# Side-chain swaps in a minibinder against Gar1

The target is the H/ACA RNA-protein complex protein Gar1 from the Asgard group.

Target sequence: MKKLGKVVVITNKGDLLVRTSKPIRLNSRIVNQELKTVGKAVDIIGPVSAPYIVVNTRQAEATAKKDETLYLFRSEPRQKTSRGKKAISSKKKRTKK

Starting binder: GRYVIVFRRESERAYRRALRRARRLIRRLSGEDRRRRLEILEAVLDLIEREPEVKEFYFRIDV

Computed backbone of the complex, before any changes:
């Protein structure tokens, strides 16, 4: 789970502006510390080097608060292929069904 | 279409033009989309005021 940044603004319609110093991909799922969905990153505004992320909360499982730290739901992006997995793959190829 | 508006602090004339342009484009949206984008624009203007060290703010709108 990767830290995104803090909620700076909550609009009347429930959109969030989250301060970040990290590049993010649009449509990323945004979660709180309990891994509940808060929303989806739908826009990027502000300075290029330190943007604000606009988060739509239409399908949120939890409500965010001002100054709350939010996270990207991909704290483990790599499923590193282990050395044992390589060995297993070789043996599996020989038992083709 | 997709538009990018840049608010530049260094020129008040350019800043006011960008604001006018952003509002004009937002008026082409309808209903709830317009209200939501207006609220985001107002939040942007507040953030610009609170961050005097930042010279350019990017704002996007898809109409």

Nothing here is measured experimentally: all structures and binding effects are computational predictions.

## Polar side chains on the second helix

The first variant makes two swaps in the binder's second helix, Glu32Asp and Glu39Lys, and the modelled interface deteriorates sharply. Originally, Glu32 forms a salt bridge with target Lys13, while Glu39 hydrogen-bonds to target Thr11 and the backbone of Asn12 and Lys13. The variant cannot be placed reliably. Lysine cannot accept hydrogen bonds as glutamate does, and aspartate has less reach, so either swap could be responsible. The starting design remains the template, the best design so far.

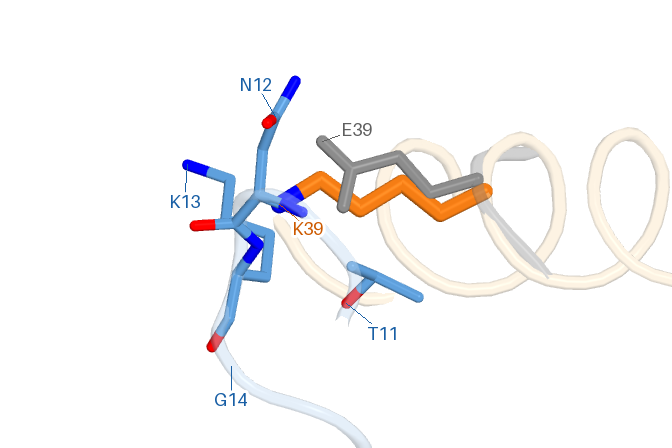
Glu39Lys laid onto the template's pose, with the old side chain gray, the new one orange, and target Thr11, Asn12, Lys13 and Gly14 blue. Dashes in these pictures mark polar contacts in a single prediction; the text goes by what most predictions agree on, which may be fewer bonds.

Arg37Met, on the same helix, is predicted to be very damaging. Arg37 makes a salt bridge with target Asp43, which uncharged methionine cannot reproduce, and no dependable binding arrangement emerges.

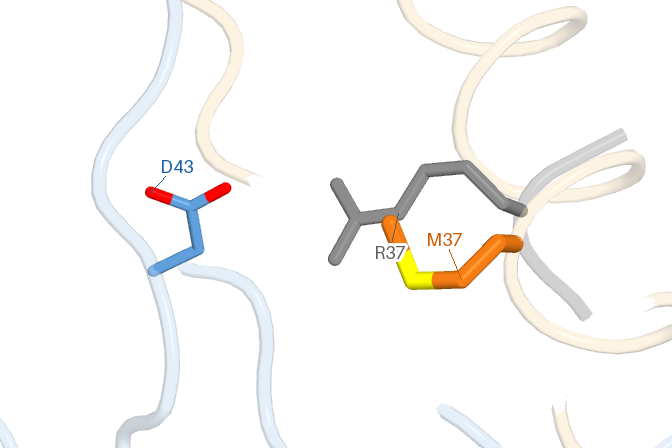
Arg37Met beside target Asp43.

Pairing Arg37Gln with Arg50Glu, at the helix's end, gives a variant that is superior by the score and becomes the template. Gln37 has no lasting target contact, nor does binder position 50 before or after. The bridge to target Asp43 is therefore dispensable here, and its loss alone is a poor explanation for the methionine result. The contacts do not explain the gain or show which swap supplies it.

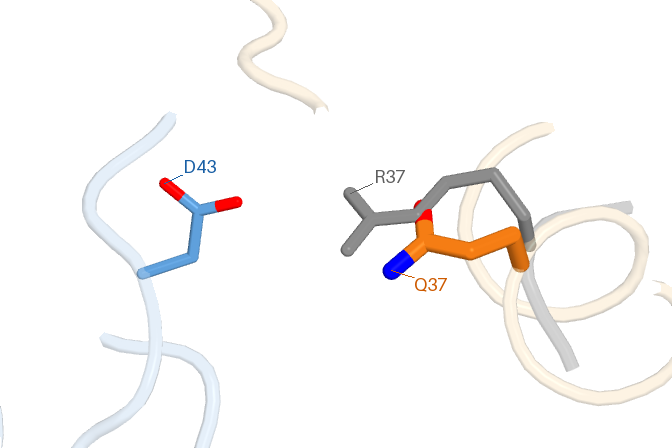
Arg37Gln beside target Asp43.

## The binder's loop and strands

With Glu51Lys, in the loop after the second helix, the modelled interaction gets much weaker. Glu51 forms a salt bridge with target Arg19 and a hydrogen bond with target Tyr52. Lysine would bring a positive charge toward that arginine, which may be why the binder's placement becomes uncertain.

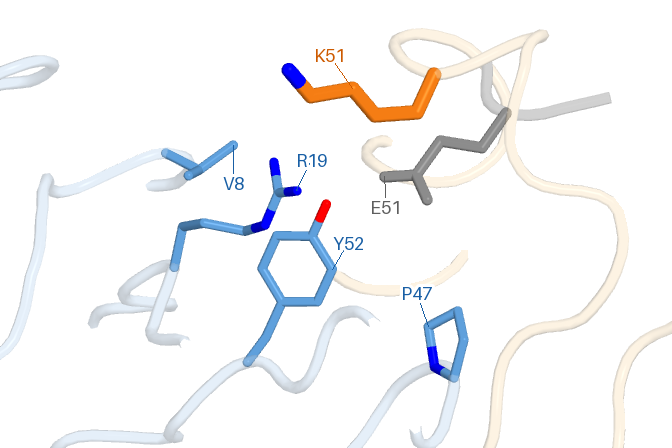
Glu51Lys with target Val8, Arg19, Pro47 and Tyr52.

Arg2Pro in the first strand and Glu56Val in the second are together far inferior by the score. Arg2 only grazes target Leu26, and Glu56 target Pro47, so lost contacts hardly explain why the variant finds no convincing fit. Proline lacks the backbone NH used in strand pairing and might disturb the fold, but it is not tested alone.

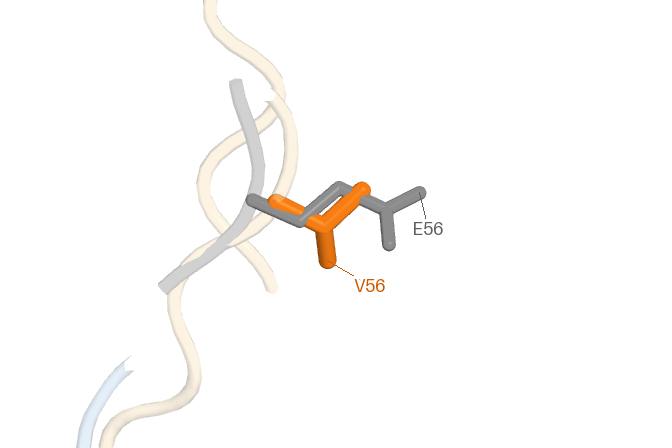
Glu56Val, with no target residue near enough to be drawn.

## The helix face and its neighbours

Ile40Arg, midway along the second helix, makes the modelled interface deteriorate greatly. Ile40 rests against target Asp15. Although arginine could in principle pair with aspartate, the predicted complex becomes unreliable, suggesting that this spot suits a compact nonpolar side chain better than a long charged one.

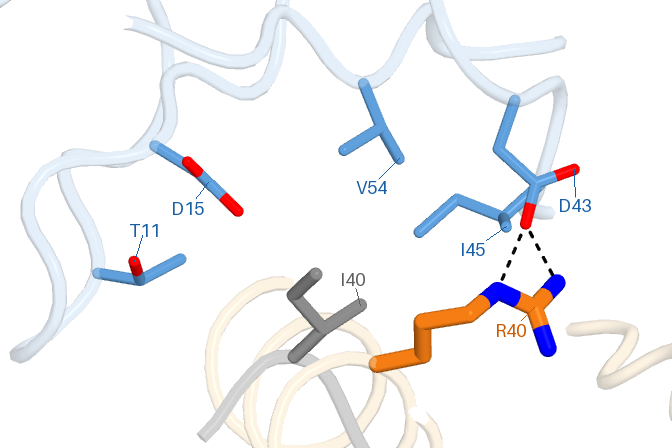
Ile40Arg among target Thr11, Asp15, Asp43, Ile45 and Val54.

The next variant combines Leu47Phe on the helix with Phe57Tyr on the second strand, and is predicted to be severely damaging. Leu47 lies against target Val9 and Tyr52, while Phe57 covers target Ile45, Gly46, Pro47 and Tyr52. The new contacts cannot be read with confidence. Both swaps add bulk, so crowding is plausible, as is a cost for burying the new hydroxyl.

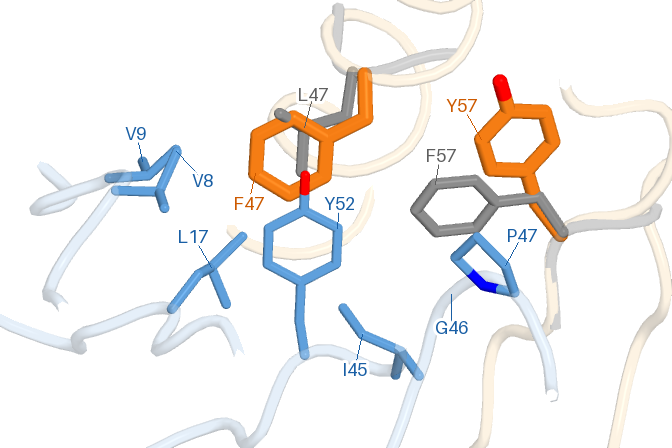
Leu47Phe and Phe57Tyr laid onto the template's pose, with target residues including Val9, Ile45, Pro47 and Tyr52.

Glu39Leu, tried alone on the helix, gives a far weaker modelled interaction. Leucine is roughly glutamate's size, but its side chain cannot hydrogen-bond to target Thr11 or the backbone of Asn12 and Lys13. The binder loses its well-defined position, which suggests that those bonds are an anchor.

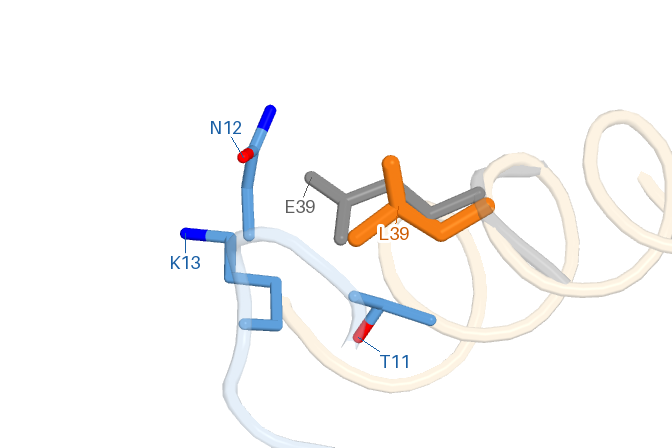
Glu39Leu laid onto the template's pose beside target Thr11, Asn12 and Lys13.

Further along the helix, Asp46Arg is predicted to be advantageous and joins the template. Asp46 makes no consistent target contact, and Arg46 merely brushes target Val9. So light a touch explains little, though arginine's greater preference for helices may contribute.

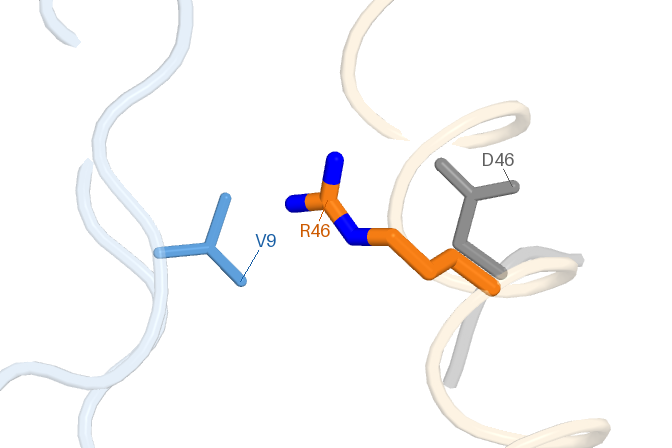
Asp46Arg beside target Val9.

When Glu39Arg and Ala43Glu are introduced one helical turn apart, the modelled interface deteriorates drastically. The carboxylate that engages target Thr11 through Lys13 is again removed, and the small alanine against target Val9 gives way to a larger, charged residue. No trustworthy arrangement results. This fits the other swaps at binder position 39, but leaves the effect of Ala43Glu unknown.

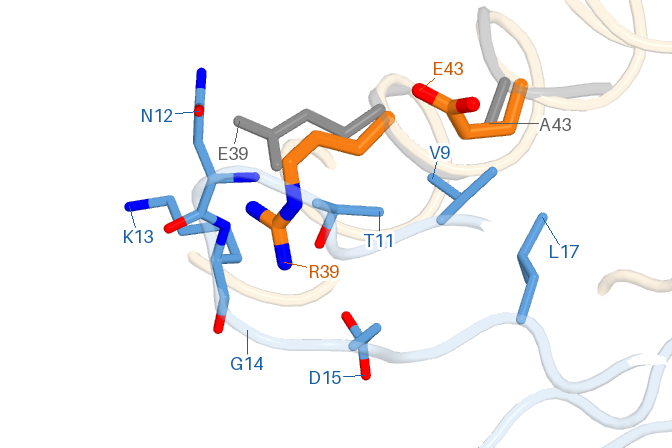
Glu39Arg and Ala43Glu laid onto the template's pose, with target residues including Val9, Thr11, Asn12 and Lys13.

Glu12Pro in the first helix comes with Arg35Glu in the second, and the modelled interaction gets stronger. Arg35 holds its positive charge close to target Lys13, whereas Glu35 keeps the packing and adds a salt bridge. Binder position 12 has no persistent target contact in either form. Turning repulsion into attraction is the likeliest explanation, although the swaps are not separated. Both enter the template.

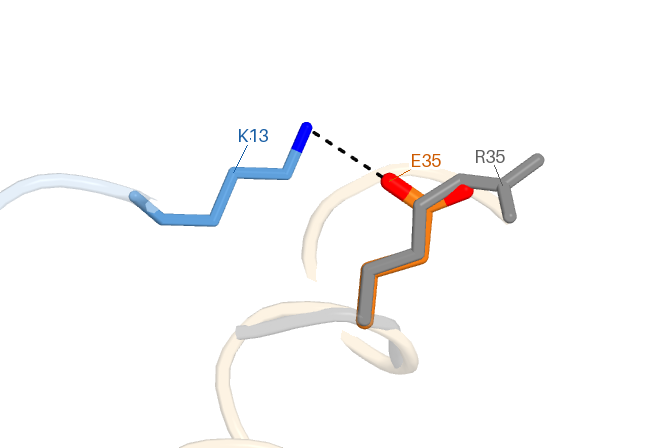
Arg35Glu beside target Lys13.

## Around target Ile45 to Tyr52

Ile48Met, late in the second helix, is inferior by the score and is not kept. Neither residue holds a regular target contact in this comparison. Elsewhere, binder Val44 gains packing against target Ile45, while binder Glu39 loses its packing against target Lys13. A small shift of the helix is possible, but the cause is unclear.

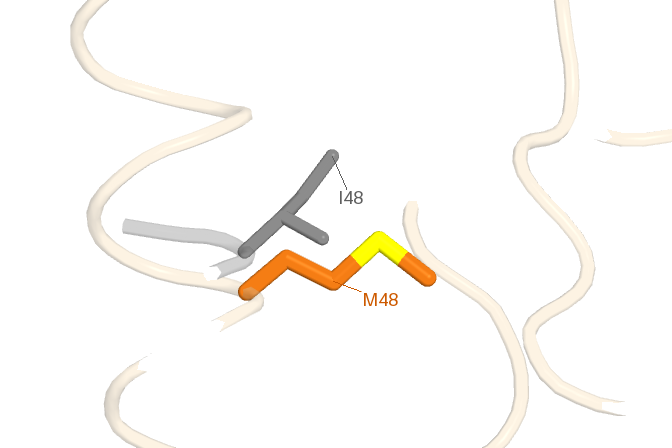
Ile48Met, with no target residue close enough to appear.

On the second strand, Tyr58Lys leaves the modelled interaction much weaker. The backbone hydrogen bond to target Gly46 survives, but the packing against target Val48 disappears. The aromatic ring apparently supplies a surface that flexible lysine does not, even with the backbone still paired.

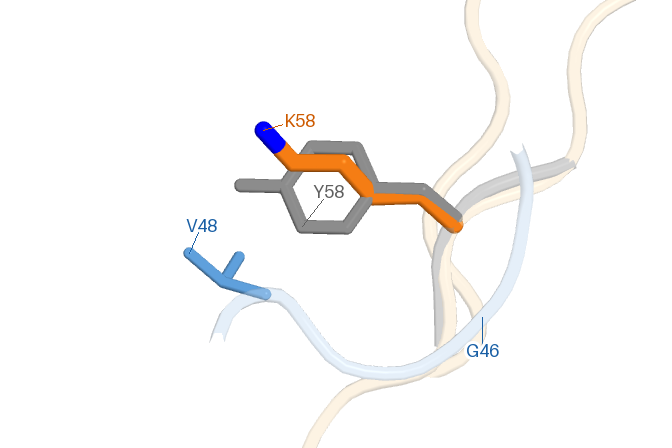
Tyr58Lys with target Gly46 and Val48.

Val44Leu lengthens a side chain on the second helix, and the modelled interface improves. Valine scarcely reaches target Ile45, whereas leucine settles against both Ile45 and Tyr52. Binder Glu32, Ile40 and Leu47 gain packing against target Lys13, Val54 and Val8 respectively, although binder Phe57 loses its contact with target Tyr52. The extra carbon probably fills the hydrophobic space more completely, and the swap is carried into the template.

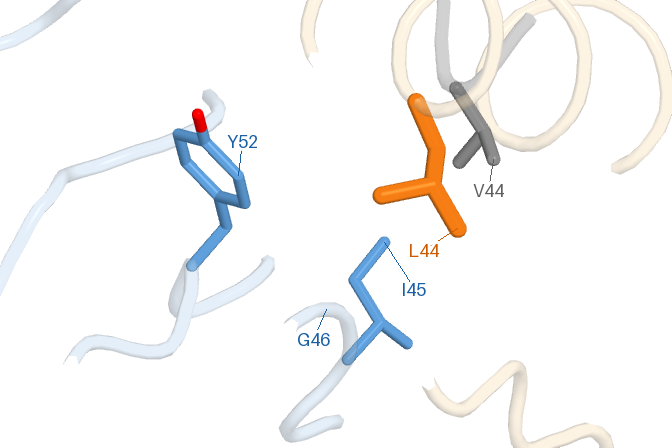
Val44Leu with target Ile45, Gly46 and Tyr52.

At the same position, Leu44Asp is predicted to be highly damaging. Aspartate still meets target Ile45 but no longer reaches target Tyr52. Beyond being shorter, it probably pays a penalty for drawing a carboxylate out of water into nonpolar surroundings.

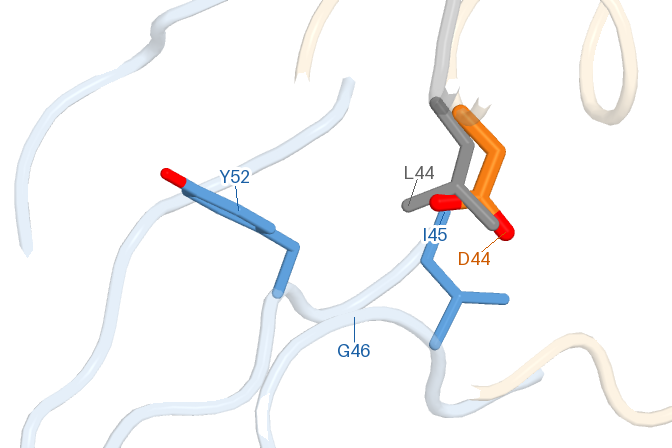
Leu44Asp with target Ile45, Gly46 and Tyr52.

A variant with Glu51Pro in the loop and Phe59Leu on the second strand is greatly inferior by the score. Proline gives up the bonds to target Arg19 and Tyr52, and binder Glu32, Ile40 and Ile48 lose packing against target Lys13, Asp15 and Pro47 respectively. Leu59 engages target Ile45 more fully than phenylalanine does, and binder Arg60 gains a salt bridge to target Asp43, but these gains do not compensate. Losing Glu51 is the likely cause, in line with Glu51Lys, though Phe59Leu may contribute.

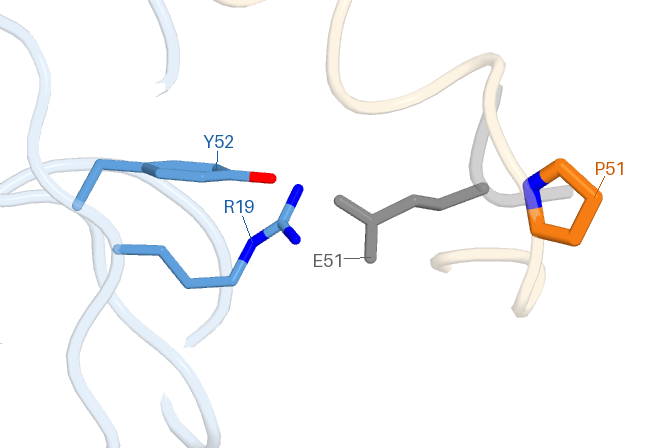
Glu51Pro with target Arg19 and Tyr52.

## The whole interface

The best design overall carries Glu12Pro, Arg35Glu, Arg37Gln, Val44Leu, Asp46Arg and Arg50Glu. It is far superior to the start by the score, and its interface is predicted with confidence.

Final binder: GRYVIVFRRESPRAYRRALRRARRLIRRLSGEDRERQLEILEALLRLIEEEPEVKEFYFRIDV

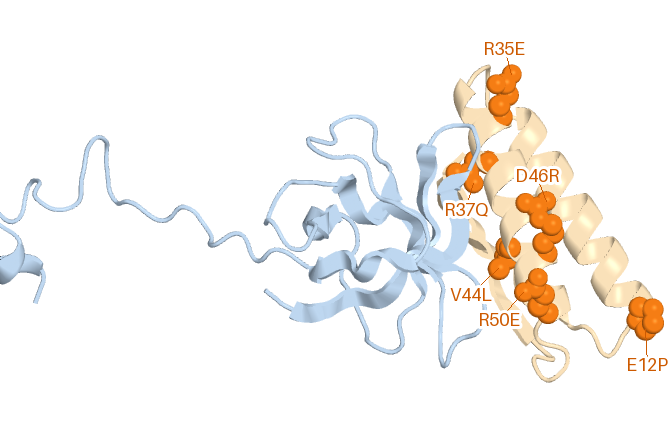
The final complex, with the target pale blue, the binder pale orange and the side chains that differ from the start as orange spheres.

The predictions favor acidic anchors on either side of a hydrophobic centre. On one side, binder Glu39 hydrogen-bonds to the target's Thr11 to Lys13 segment, supported by salt bridges from binder Glu35 to target Lys13 and from binder Arg36 to target Asp15. On the other, binder Glu51 engages target Arg19 and Tyr52.

Between them, the favored design lays Ile40, Ala43, Leu44 and Leu47 across target Val8, Val9, Ile45, Tyr52 and Val54, with leucine preferred to valine at binder position 44. The binder's aromatic Phe57 and Tyr58 cover target Gly46 to Val48, where Tyr58 supplies both packing and a backbone hydrogen bond.

The predictions argue against replacing either anchoring glutamate or putting charge at binder positions 40, 44 or 58, at least with the residues tried. Methionine at 37 or 48 is also disfavored, as are enlarging 47 and 57 together and combining Arg2Pro with Glu56Val. A salt bridge to target Asp43 appears optional.